# A minibinder against flavin reductase, mutation by mutation

The surface of flavin reductase that this binder covers is made mostly of loops, with short stretches of helix and strand between them. Arginines and histidines are scattered across it, alongside nonpolar patches of proline, alanine and leucine that extend into the target's C-terminal tail.

Target sequence: MAIDDELFRAVFSAHPAAVCVVTAAGPDDVPSGLTTSAVTAVSMEPPLLLVCVGTGSRTLAALRHSGGFAVNFLAAHNERLSDRFAGKSTQKFAGLAWRPSERAAGAPLLPARHLSAVAECRVHQEVAAGDHSVFLGRVEGATVHGRAPMLYHERAYLNLPAPALAGP

Starting binder, 79 residues: MIWLVANGIYKTQESEGAFILRASELAKEKGLDPLDDADFKIAAKELMRELGFSEEQVRFFSKNFKDFLFSRPTSKKGR

A model of the two together, with the target as the first chain:
Amino acid sequence: MAIDDELFRAVFSAHPAAVCVVTAAGPDDVPSGLTTSAVTAVSMEPPLLLVCVGTGSRTLAALRHSGGFAVNFLAAHNERLSDRFAGKSTQKFAGLAWRPSERAAGAPLLPARHLSAVAECRVHQEVAAGDHSVFLGRVEGATVHGRAPMLYHERAYLNLPAPALAGP
Amino acid sequence: MIWLVANGIYKTQESEGAFILRASELAKEKGLDPLDDADFKIAAKELMRELGFSEEQVRFFSKNFKDFLFSRPTSKKGR
């Protein structure tokens, strides 16, 4: 007997996870991206992480095309950015500067003000896994910005605190 | 992101993060879109003035906003 879909979702809603935007360059260098929390560290030697991407996603096609991707770990208070990349809009990058990653086969790097960290990856292996594919990525470059992360837990965003602002 | 720290505007990365958050909040308060980089820049410059930063510091930030966006050093010396 298969587990109920709602129970499956309930179990993984209870698991707090960092909110990420996974970006990749598609054909003609058209940028793609999707919001996900299905990301984890895998190995230190070699340096690997994984992301899980749904089989119907335009970002999946971009991953397969370019062989590179960036994991943009969102900083606290970026719910609107997360929602933008979770949808199906063709205007996800409007008003938002981005830069192609040399290390990650052109994967769009999002502006650092939105990020707690970023990992620039080359696809190491793709593993088909039901209605998703698992992409193992070799981390070719990374930056840690030292900002508090945004989490997803119980189907809601959770922002870890930031320090108080001071003047000069 | 370390640009504000690297250019002597703030001492710590935590303070830079707080600045970014408050500038985003100010953008929303003024009916601007904090996701839009041009709108964020407007709000960030206003916040710098409210916090007592000099016009020279505001112009430096404005001139080098692209470096700020991508955490790139602003170097004029090459050393």
């Amino acid at each position: 007997m298969a587990i109920d879909d709602e129970l499956f979702r309930a179990v993984f809603s209870a698991h707090p996870a960092a909110v990420c935007v996974v970006t990749a360059a598609g054909p003609d260098d058209v940028p793609s991206g999707l919001t996900t929390s299905a990301v984890t560290a895998v190995s230190m030697e070699p340096p690997l992480l994984l992301v899980c991407v749904g089989t119907g996603s335009r970002t999946l096609a971009a991953l397969r095309h370019s062989g590179g991707f960036a994991v943009n770990f969102l900083a606290a208070h970026n719910e609107r950015l997360s929602d933008r990349f979770a949808g199906k809009s063709t205007q996800k990058f409007a008003g938002l500067a981005w830069r192609p990653s040399e290390r990650a086969a052109g994967a769009p790097l999002l502006p650092a003000r939105h990020l707690s960290a970023v990992a620039e990856c080359r696809v190491h292996q793709e593993v088909a896994a039901g209605d998703h594919s698992v992409f193992l990525g070799r981390v070719e470059g990374a930056t840690v910005h030292g900002r508090a992360p945004m989490l997803y837990h119980e189907r809601a965003y959770l922002n870890l605190p930031a320090p108080a602002l001071a003047g000069p | 992101m370390i640009w504000l720290v690297a250019n002597g505007i703030y001492k710590t990365q935590e303070s830079e993060g707080a600045f970014i958050l408050r500038a985003s909040e100010l953008a929303k308060e003024k009916g601007l879109d904090p996701l839009d980089d041009a709108d964020f820049k407007i709000a960030a410059k206003e916040l710098m003035r409210e916090l007592g930063f000099s016009e020279e510091q505001v112009r430096f930030f404005s001139k080098n906003f692209k470096d700020f966006l991508f955490s790139r050093p602003t170097s004029k010396k090459g050393r």

Every structure and binding outcome here is a computational prediction, and none comes from an assay. Each candidate is made from the template, the best design so far, and compared with it.

In the starting model, the binder's helix 2 lies against target H77, R113, R147 and the tail. The following loop meets target R80 and L81, helix 3 begins beside target G95 and A97, and helix 4 covers the patch around target W98 and P111.

## Candidate 1: S71→E

Binder S71, in the loop after helix 4, only grazes target A112 and H145. What S71→E does to predicted binding is strengthen it.

The glutamate rests against both residues, hydrogen-bonds to H145 and forms a salt bridge with target R147. Elsewhere, binder L35 gains contact with target R84 and loses its backbone hydrogen bond to target R113. The benefit probably comes from an acid reaching a positive charge that serine leaves unpaired. This candidate becomes the template.

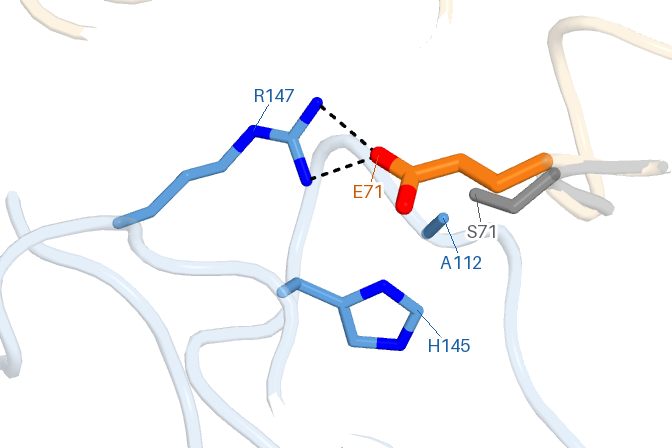
S71→E beside target A112, H145 and R147, with the old side chain gray, the new one orange and target residues blue. Throughout, dashed lines are the polar contacts of just the one model drawn; the text goes by what most predictions agree on, which may be fewer bonds.

## Candidate 2: L35→F, D36→T and L69→V

In the loop before helix 3, binder L35 nestles against target R80, L81 and R84, while D36 brushes target G95 and R113. Binder L69, in helix 4, lies on target P111 and shares a backbone hydrogen bond with A112. This variant's predicted grip on the target is far looser than before.

The model cannot place the binder reliably, so there are no new contacts to read, and any of the mutations could be responsible. The template stays.

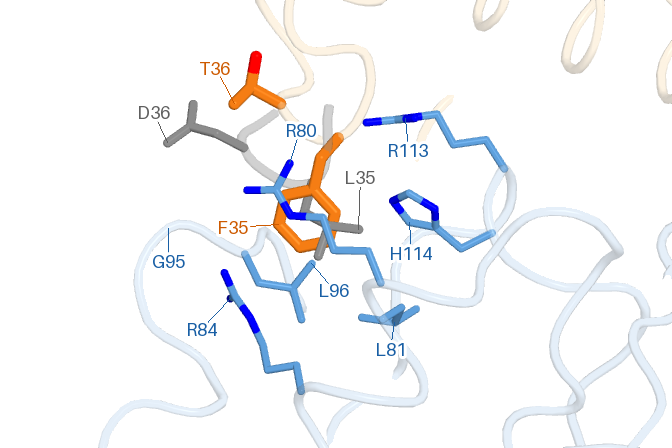
L35→F and D36→T near target R80, L81, R84, G95 and R113.

## Candidate 3: L69→R

Here binder L69, the leucine on target P111, changes alone. Per the model, L69→R lowers affinity for the target sharply.

No dependable bound arrangement emerges. A long, charged side chain probably suits the nonpolar proline ring poorly, and nearby target R113 may repel it. The template keeps its leucine.

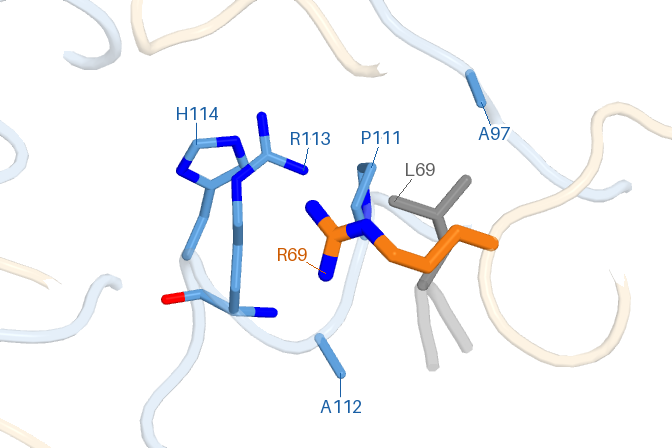
L69→R, overlaid on the template's pose, with target P111, A112 and R113.

## Candidate 4: R22→I, D37→H and F53→N

Binder R22 in helix 2 leans on target L165, and loop residue F53 covers target G167 and P168. Binder D37, at the start of helix 3, hydrogen-bonds to the backbone of target G95 and A97 and pairs with R113. As a result of these mutations, much predicted affinity is lost.

The binder's position becomes uncertain. Removing the aspartate's charge and disturbing the contacts with the tail are both plausible causes, which this candidate cannot separate. None of the mutations is kept.

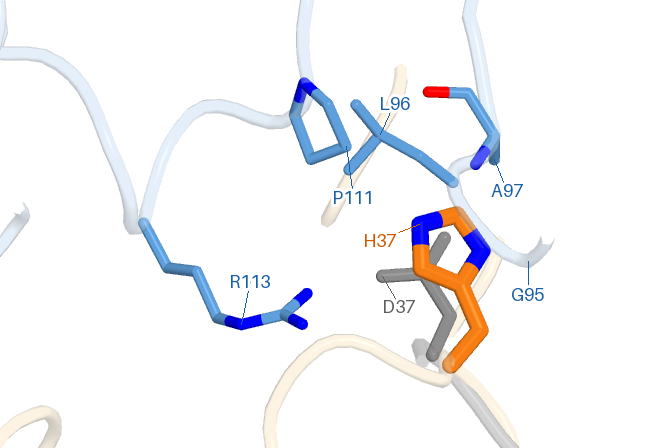
D37→H, overlaid on the template's pose, with target G95, A97 and R113.

## Candidate 5: R22→Y

Binder R22, which lies against target L165, is now the only residue mutated. Within the binder, the R22→Y change greatly decreases computed affinity.

The model offers no trustworthy complex. Arginine has a flexible hydrocarbon stem that can fit along a leucine, and a rigid ring may be unable to do the same here, although no contacts confirm this. The template is unchanged.

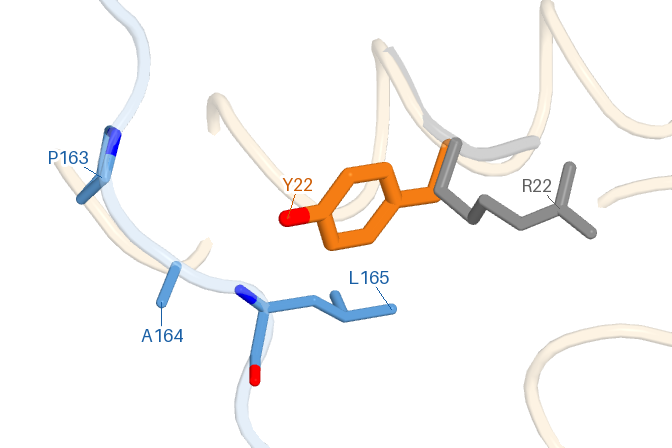
R22→Y, overlaid on the template's pose, with target P163, A164 and L165.

## Candidate 6: M1→Q, E14→A and F70→M

The binder's N-terminal M1 skims target T143, V144 and H145, and E14 in helix 2 rests on target P163. Binder F70 in helix 4 sits among target A97, W98, R99 and P111. Taken together, these mutations worsen predicted binding severely.

No clear binding mode remains. Losing the broad phenyl ring is a reasonable suspect, but the other mutations may contribute. All three are dropped.

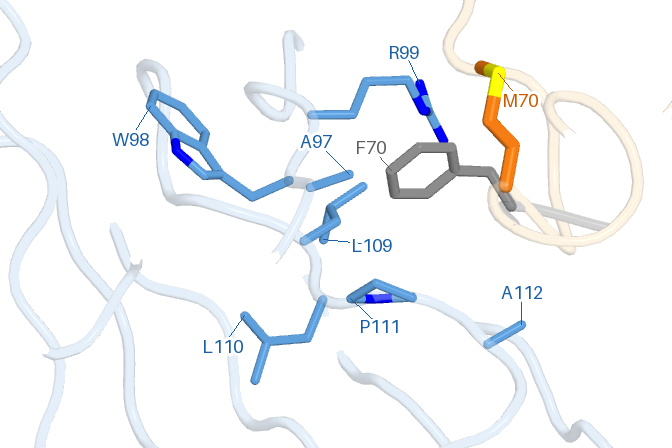
F70→M, overlaid on the template's pose, with target A97, W98, R99 and P111.

## Candidate 7: L35→F

This candidate isolates a mutation from candidate 2, at the binder leucine that meets target R80, L81 and R84. The L35→F variant's modelled grip is far looser than the template's.

The binder has no reliable placement, perhaps because phenylalanine is too bulky for the space against this target helix. This mutation could account for candidate 2 by itself, though that does not clear its companions there. Leucine stays.

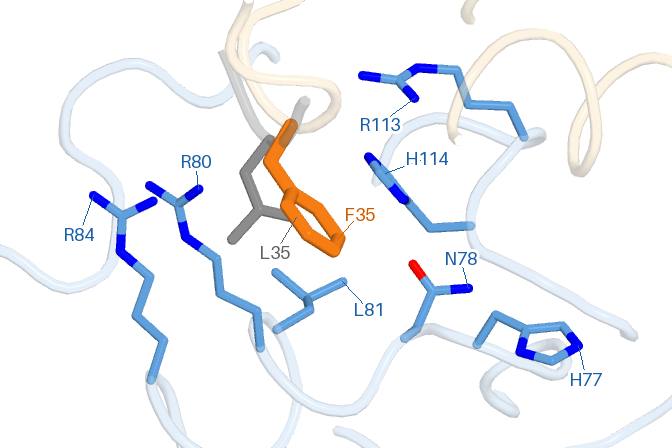
L35→F beside target R80, L81 and R84.

## Candidate 8: M1→D, L35→F and F70→L

Binder M1 lightly touches the target around H145, L35 lies against the helix bearing target R80, and F70 covers the patch at target W98. Per the model, this combination lowers affinity steeply.

Again the complex is too uncertain to interpret. Because L35→F is damaging alone, the result says little about the other two mutations. The template stands.

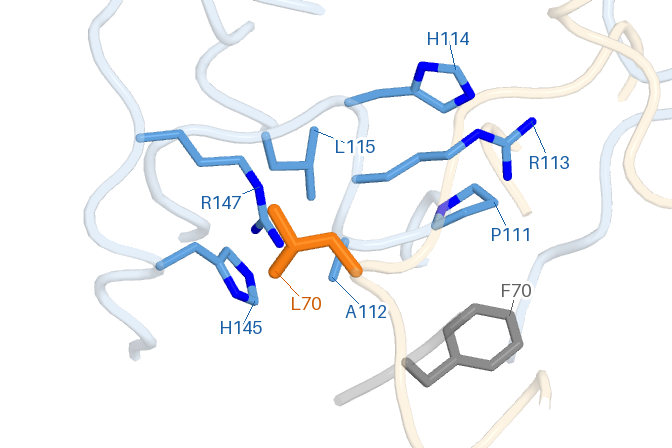
F70→L, overlaid on the template's pose, with target P111, A112, R113 and H145.

## Candidate 9: G17→D and K28→E

Binder G17 and K28 both lie in helix 2, and neither has a lasting contact with the target. As a result of G17→D and K28→E, predicted affinity is gained.

D17 forms a salt bridge with target R147, and E28 forms one with target R80. Binder Q13 also gains a hydrogen bond to the backbone of target H145, while binder P34 and D36 settle against target R80 and G95, respectively. Matching acids to arginines is the likely explanation, though neither mutation can be credited alone. Both enter the template.

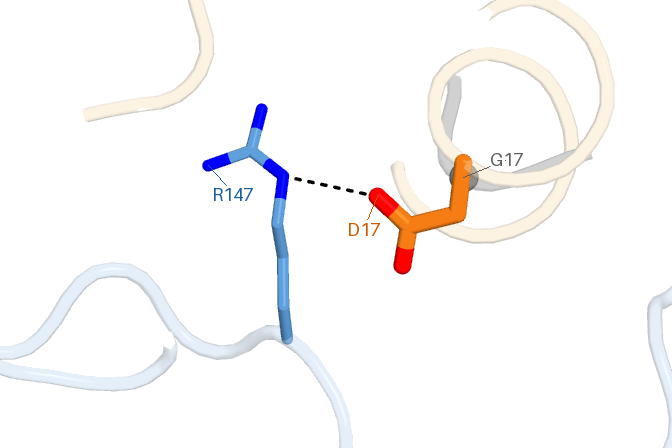
G17→D beside target R147.

## Candidate 10: F19→Y, D37→L and E71→L

Binder F19 in helix 2 just reaches target L165. Binder D37 bonds to target G95, A97 and R113, and E71 engages target A112, H145 and R147. Within the binder, these changes decrease expected affinity drastically.

The model finds no convincing way to seat the binder. Leucine cannot replace either acid's salt bridge, which probably matters, while the effect of the tyrosine is unknown. Nothing is carried forward.

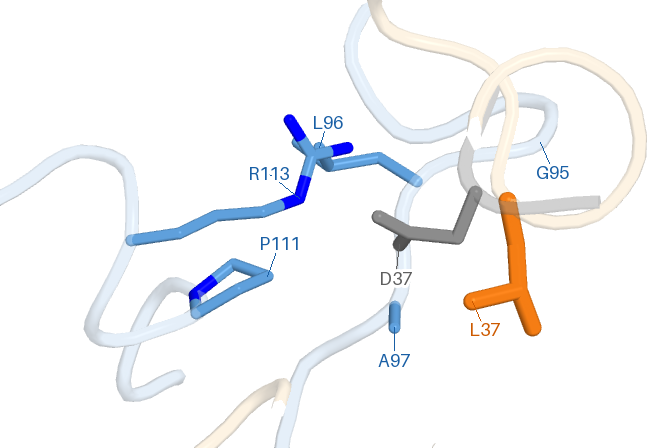
D37→L beside target G95, A97 and R113.

## Candidate 11: I2→G, E28→L and D36→N

Binder I2, near the N-terminus, grazes target H145 and R147. Binder E28 pairs with target R80, and D36 rests on target G95. Consider the three mutations together, which improve predicted binding greatly.

G2 only brushes R147, L28 lies against R80 without a salt bridge, and N36 stays on G95. Binder Q13 loses its hydrogen bonds to the backbone of target H145 and G146. These contacts do not explain so large a gain. Leucine may suit the arginine's hydrocarbon stem, but its effect is not isolated. All three mutations join the template.

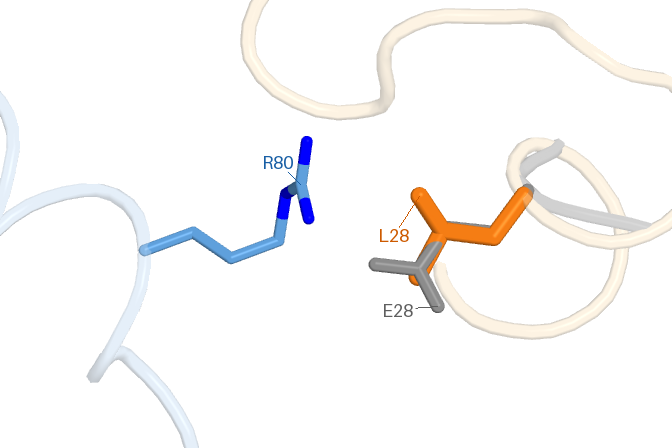
E28→L beside target R80.

## Candidate 12: F68→Y and F70→M

In helix 4, binder F68 presses on target R113, and F70 contacts target A97, W98, R99 and P111. Going by the prediction, what this pair does to binding is weaken it greatly.

Y68 still meets R113, while M70 trades target A97 for L110. Helix 2 and its neighbours even add contacts, including binder A18 with target L165 and I20 with target R147. Methionine may fill the patch less well than a flat ring, or the added hydroxyl may be poorly accommodated. The template keeps both phenylalanines.

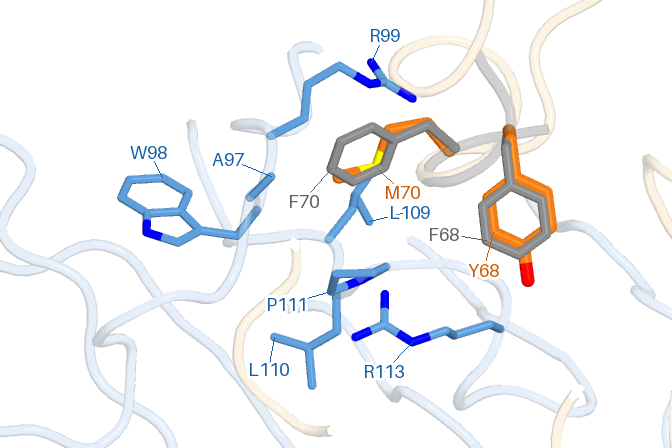
F68→Y and F70→M with target A97, W98, R99, L110, P111 and R113.

## Candidate 13: E16→R and D33→L

In the current template, binder E16 in helix 2 forms a salt bridge with target R147, and loop residue D33 forms one with target R84. This variant's computed grip is far looser than before.

Its placement on the target is unresolved. One mutation reverses a charge and the other removes one, so a poorer match to the arginines is the likely cause. Neither is kept.

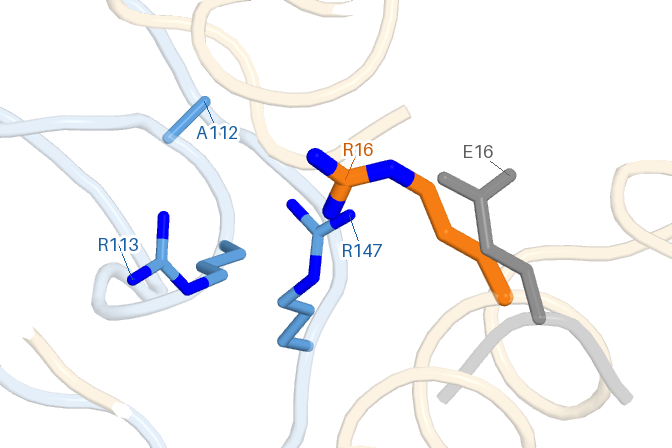
E16→R, overlaid on the template's pose, with target A112, R113 and R147.

## Candidate 14: I9→F, E71→D and R72→I

All three positions lie in binder loops. I9 has no persistent target contact, E71 engages target A112, H145 and R147, and R72 sits near the like charge of target R99. Per the model, these mutations leave affinity about the same.

D71 preserves the glutamate's interactions, and neither F9 nor I72 holds on to the target. The shorter acid seems sufficient, although offsetting effects cannot be excluded. The template stays.

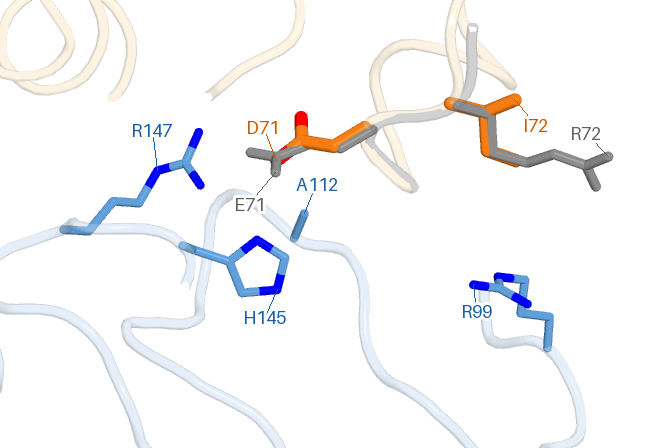
E71→D and R72→I with target R99, A112, H145 and R147.

## Candidate 15: E14→V, D33→E and L69→Y

Binder E14 lies on target P163, D33 pairs with target R84, and L69 meets target P111 and A112. As a result of these mutations, a large share of predicted affinity is lost.

V14 remains on P163, and E33 switches to target R80. Y69 keeps the leucine's contacts and adds target A97, but binder F70 loses touch with P111. The larger ring may crowd its neighbour, though the other mutations could share the blame. All are dropped.

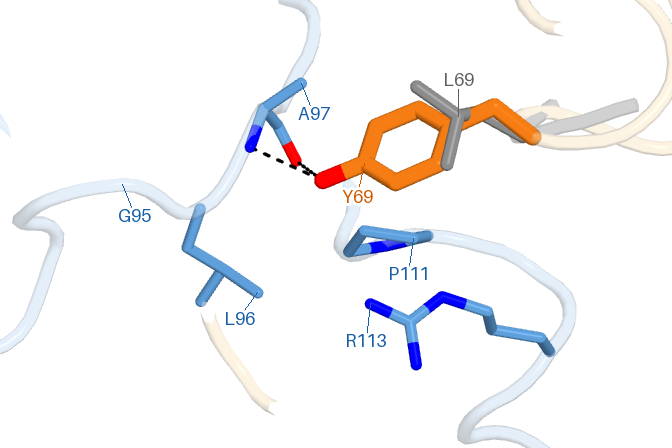
L69→Y beside target A97, P111 and R113.

## Candidate 16: P34→D and D37→M

The backbone of binder loop residue P34 hydrogen-bonds to target R113, the arginine that binder D37 pairs with while also bonding to target G95 and A97. Within the binder, this double change decreases modelled affinity.

D34 keeps the backbone bond and gains a salt bridge with target R80, as does binder D33. M37 keeps its backbone bond to G95 and touches A97, but loses the hydrogen bond to A97 and the pairing with R113. Those losses probably outweigh the gains, and removing proline may also loosen the loop. The template is retained.

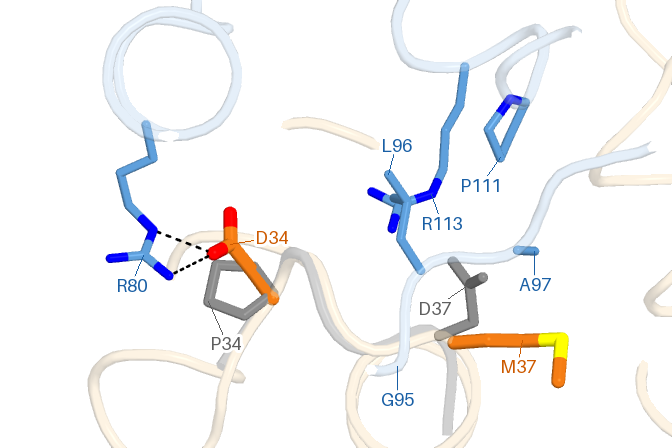
P34→D and D37→M with target R80, G95, A97 and R113.

## Candidate 17: R72→Y

Binder R72 holds its positive charge close to target R99. Consider R72→Y, which leaves predicted binding essentially alone.

The tyrosine lies against R99 and hydrogen-bonds to it. Since neither these contacts nor relief from the like charge brings a clear benefit, the position probably contributes little. The template keeps R72.

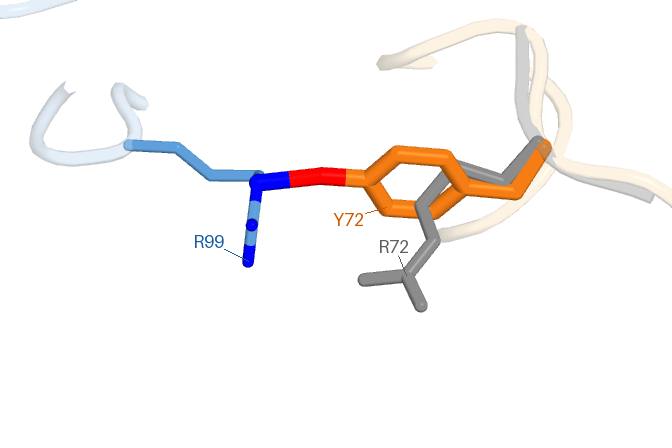
R72→Y beside target R99.

## Candidate 18: E71→G and R72→S

Binder E71 touches target A112 and bonds to H145 and R147, while R72 neighbours target R99. What these mutations do to computed binding is weaken it.

G71 makes no lasting contact and S72 only grazes R99, though binder A18 gains contact with target L165. Because position 72 tolerates other replacements, losing the acid at 71 is the likelier cause, perhaps with added flexibility from glycine. Neither mutation is kept.

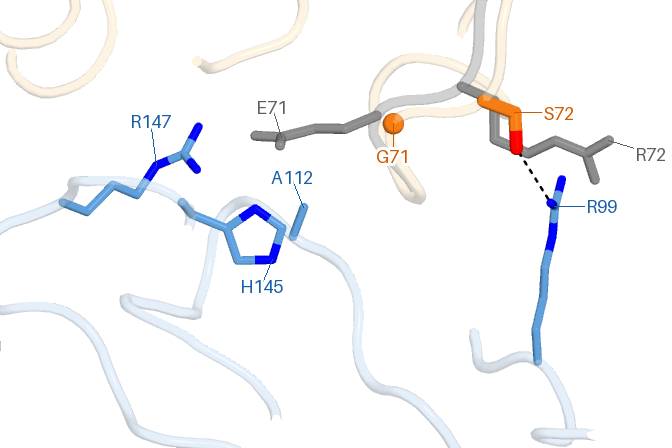
E71→G and R72→S with target R99, A112, H145 and R147.

## The resulting design

The best design overall is candidate 11, which carries I2→G, G17→D, K28→L (by way of glutamate), D36→N and S71→E. It is predicted to bind far better than the start, and its interface is modelled with confidence.

Final sequence: MGWLVANGIYKTQESEDAFILRASELALEKGLDPLNDADFKIAAKELMRELGFSEEQVRFFSKNFKDFLFERPTSKKGR

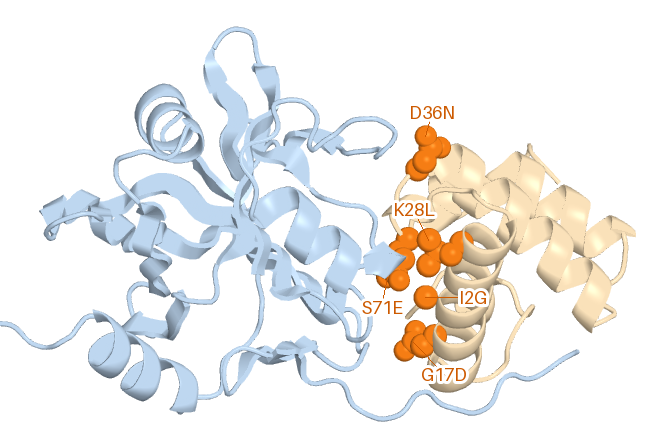
The whole final complex, with the target pale blue, the binder pale orange and side chains that differ from the start as orange spheres.

## What this target wants from a binder

The predictions favor acids facing the target's arginines. The clearest case is binder position 71, opposite target H145 and R147, where glutamate helps and aspartate appears to serve too. Binder E16 and D17 also pair with R147, D33 with target R84, and D37 with target R113, though the evidence for these comes from combined mutations. Charge is not needed everywhere: the best design sets L28 against target R80, and binder position 72 accepts quite different side chains.

The predictions also favor closely fitted nonpolar contacts: binder L35 against target R80, L81 and R84, L69 on target P111, F68 on target R113, F70 beside target W98, and R22 along target L165. They argue against L35→F, L69→R and R22→Y, each very costly alone. Less directly, they argue against replacing binder D37 or F70, since every candidate that does so is predicted to bind more weakly.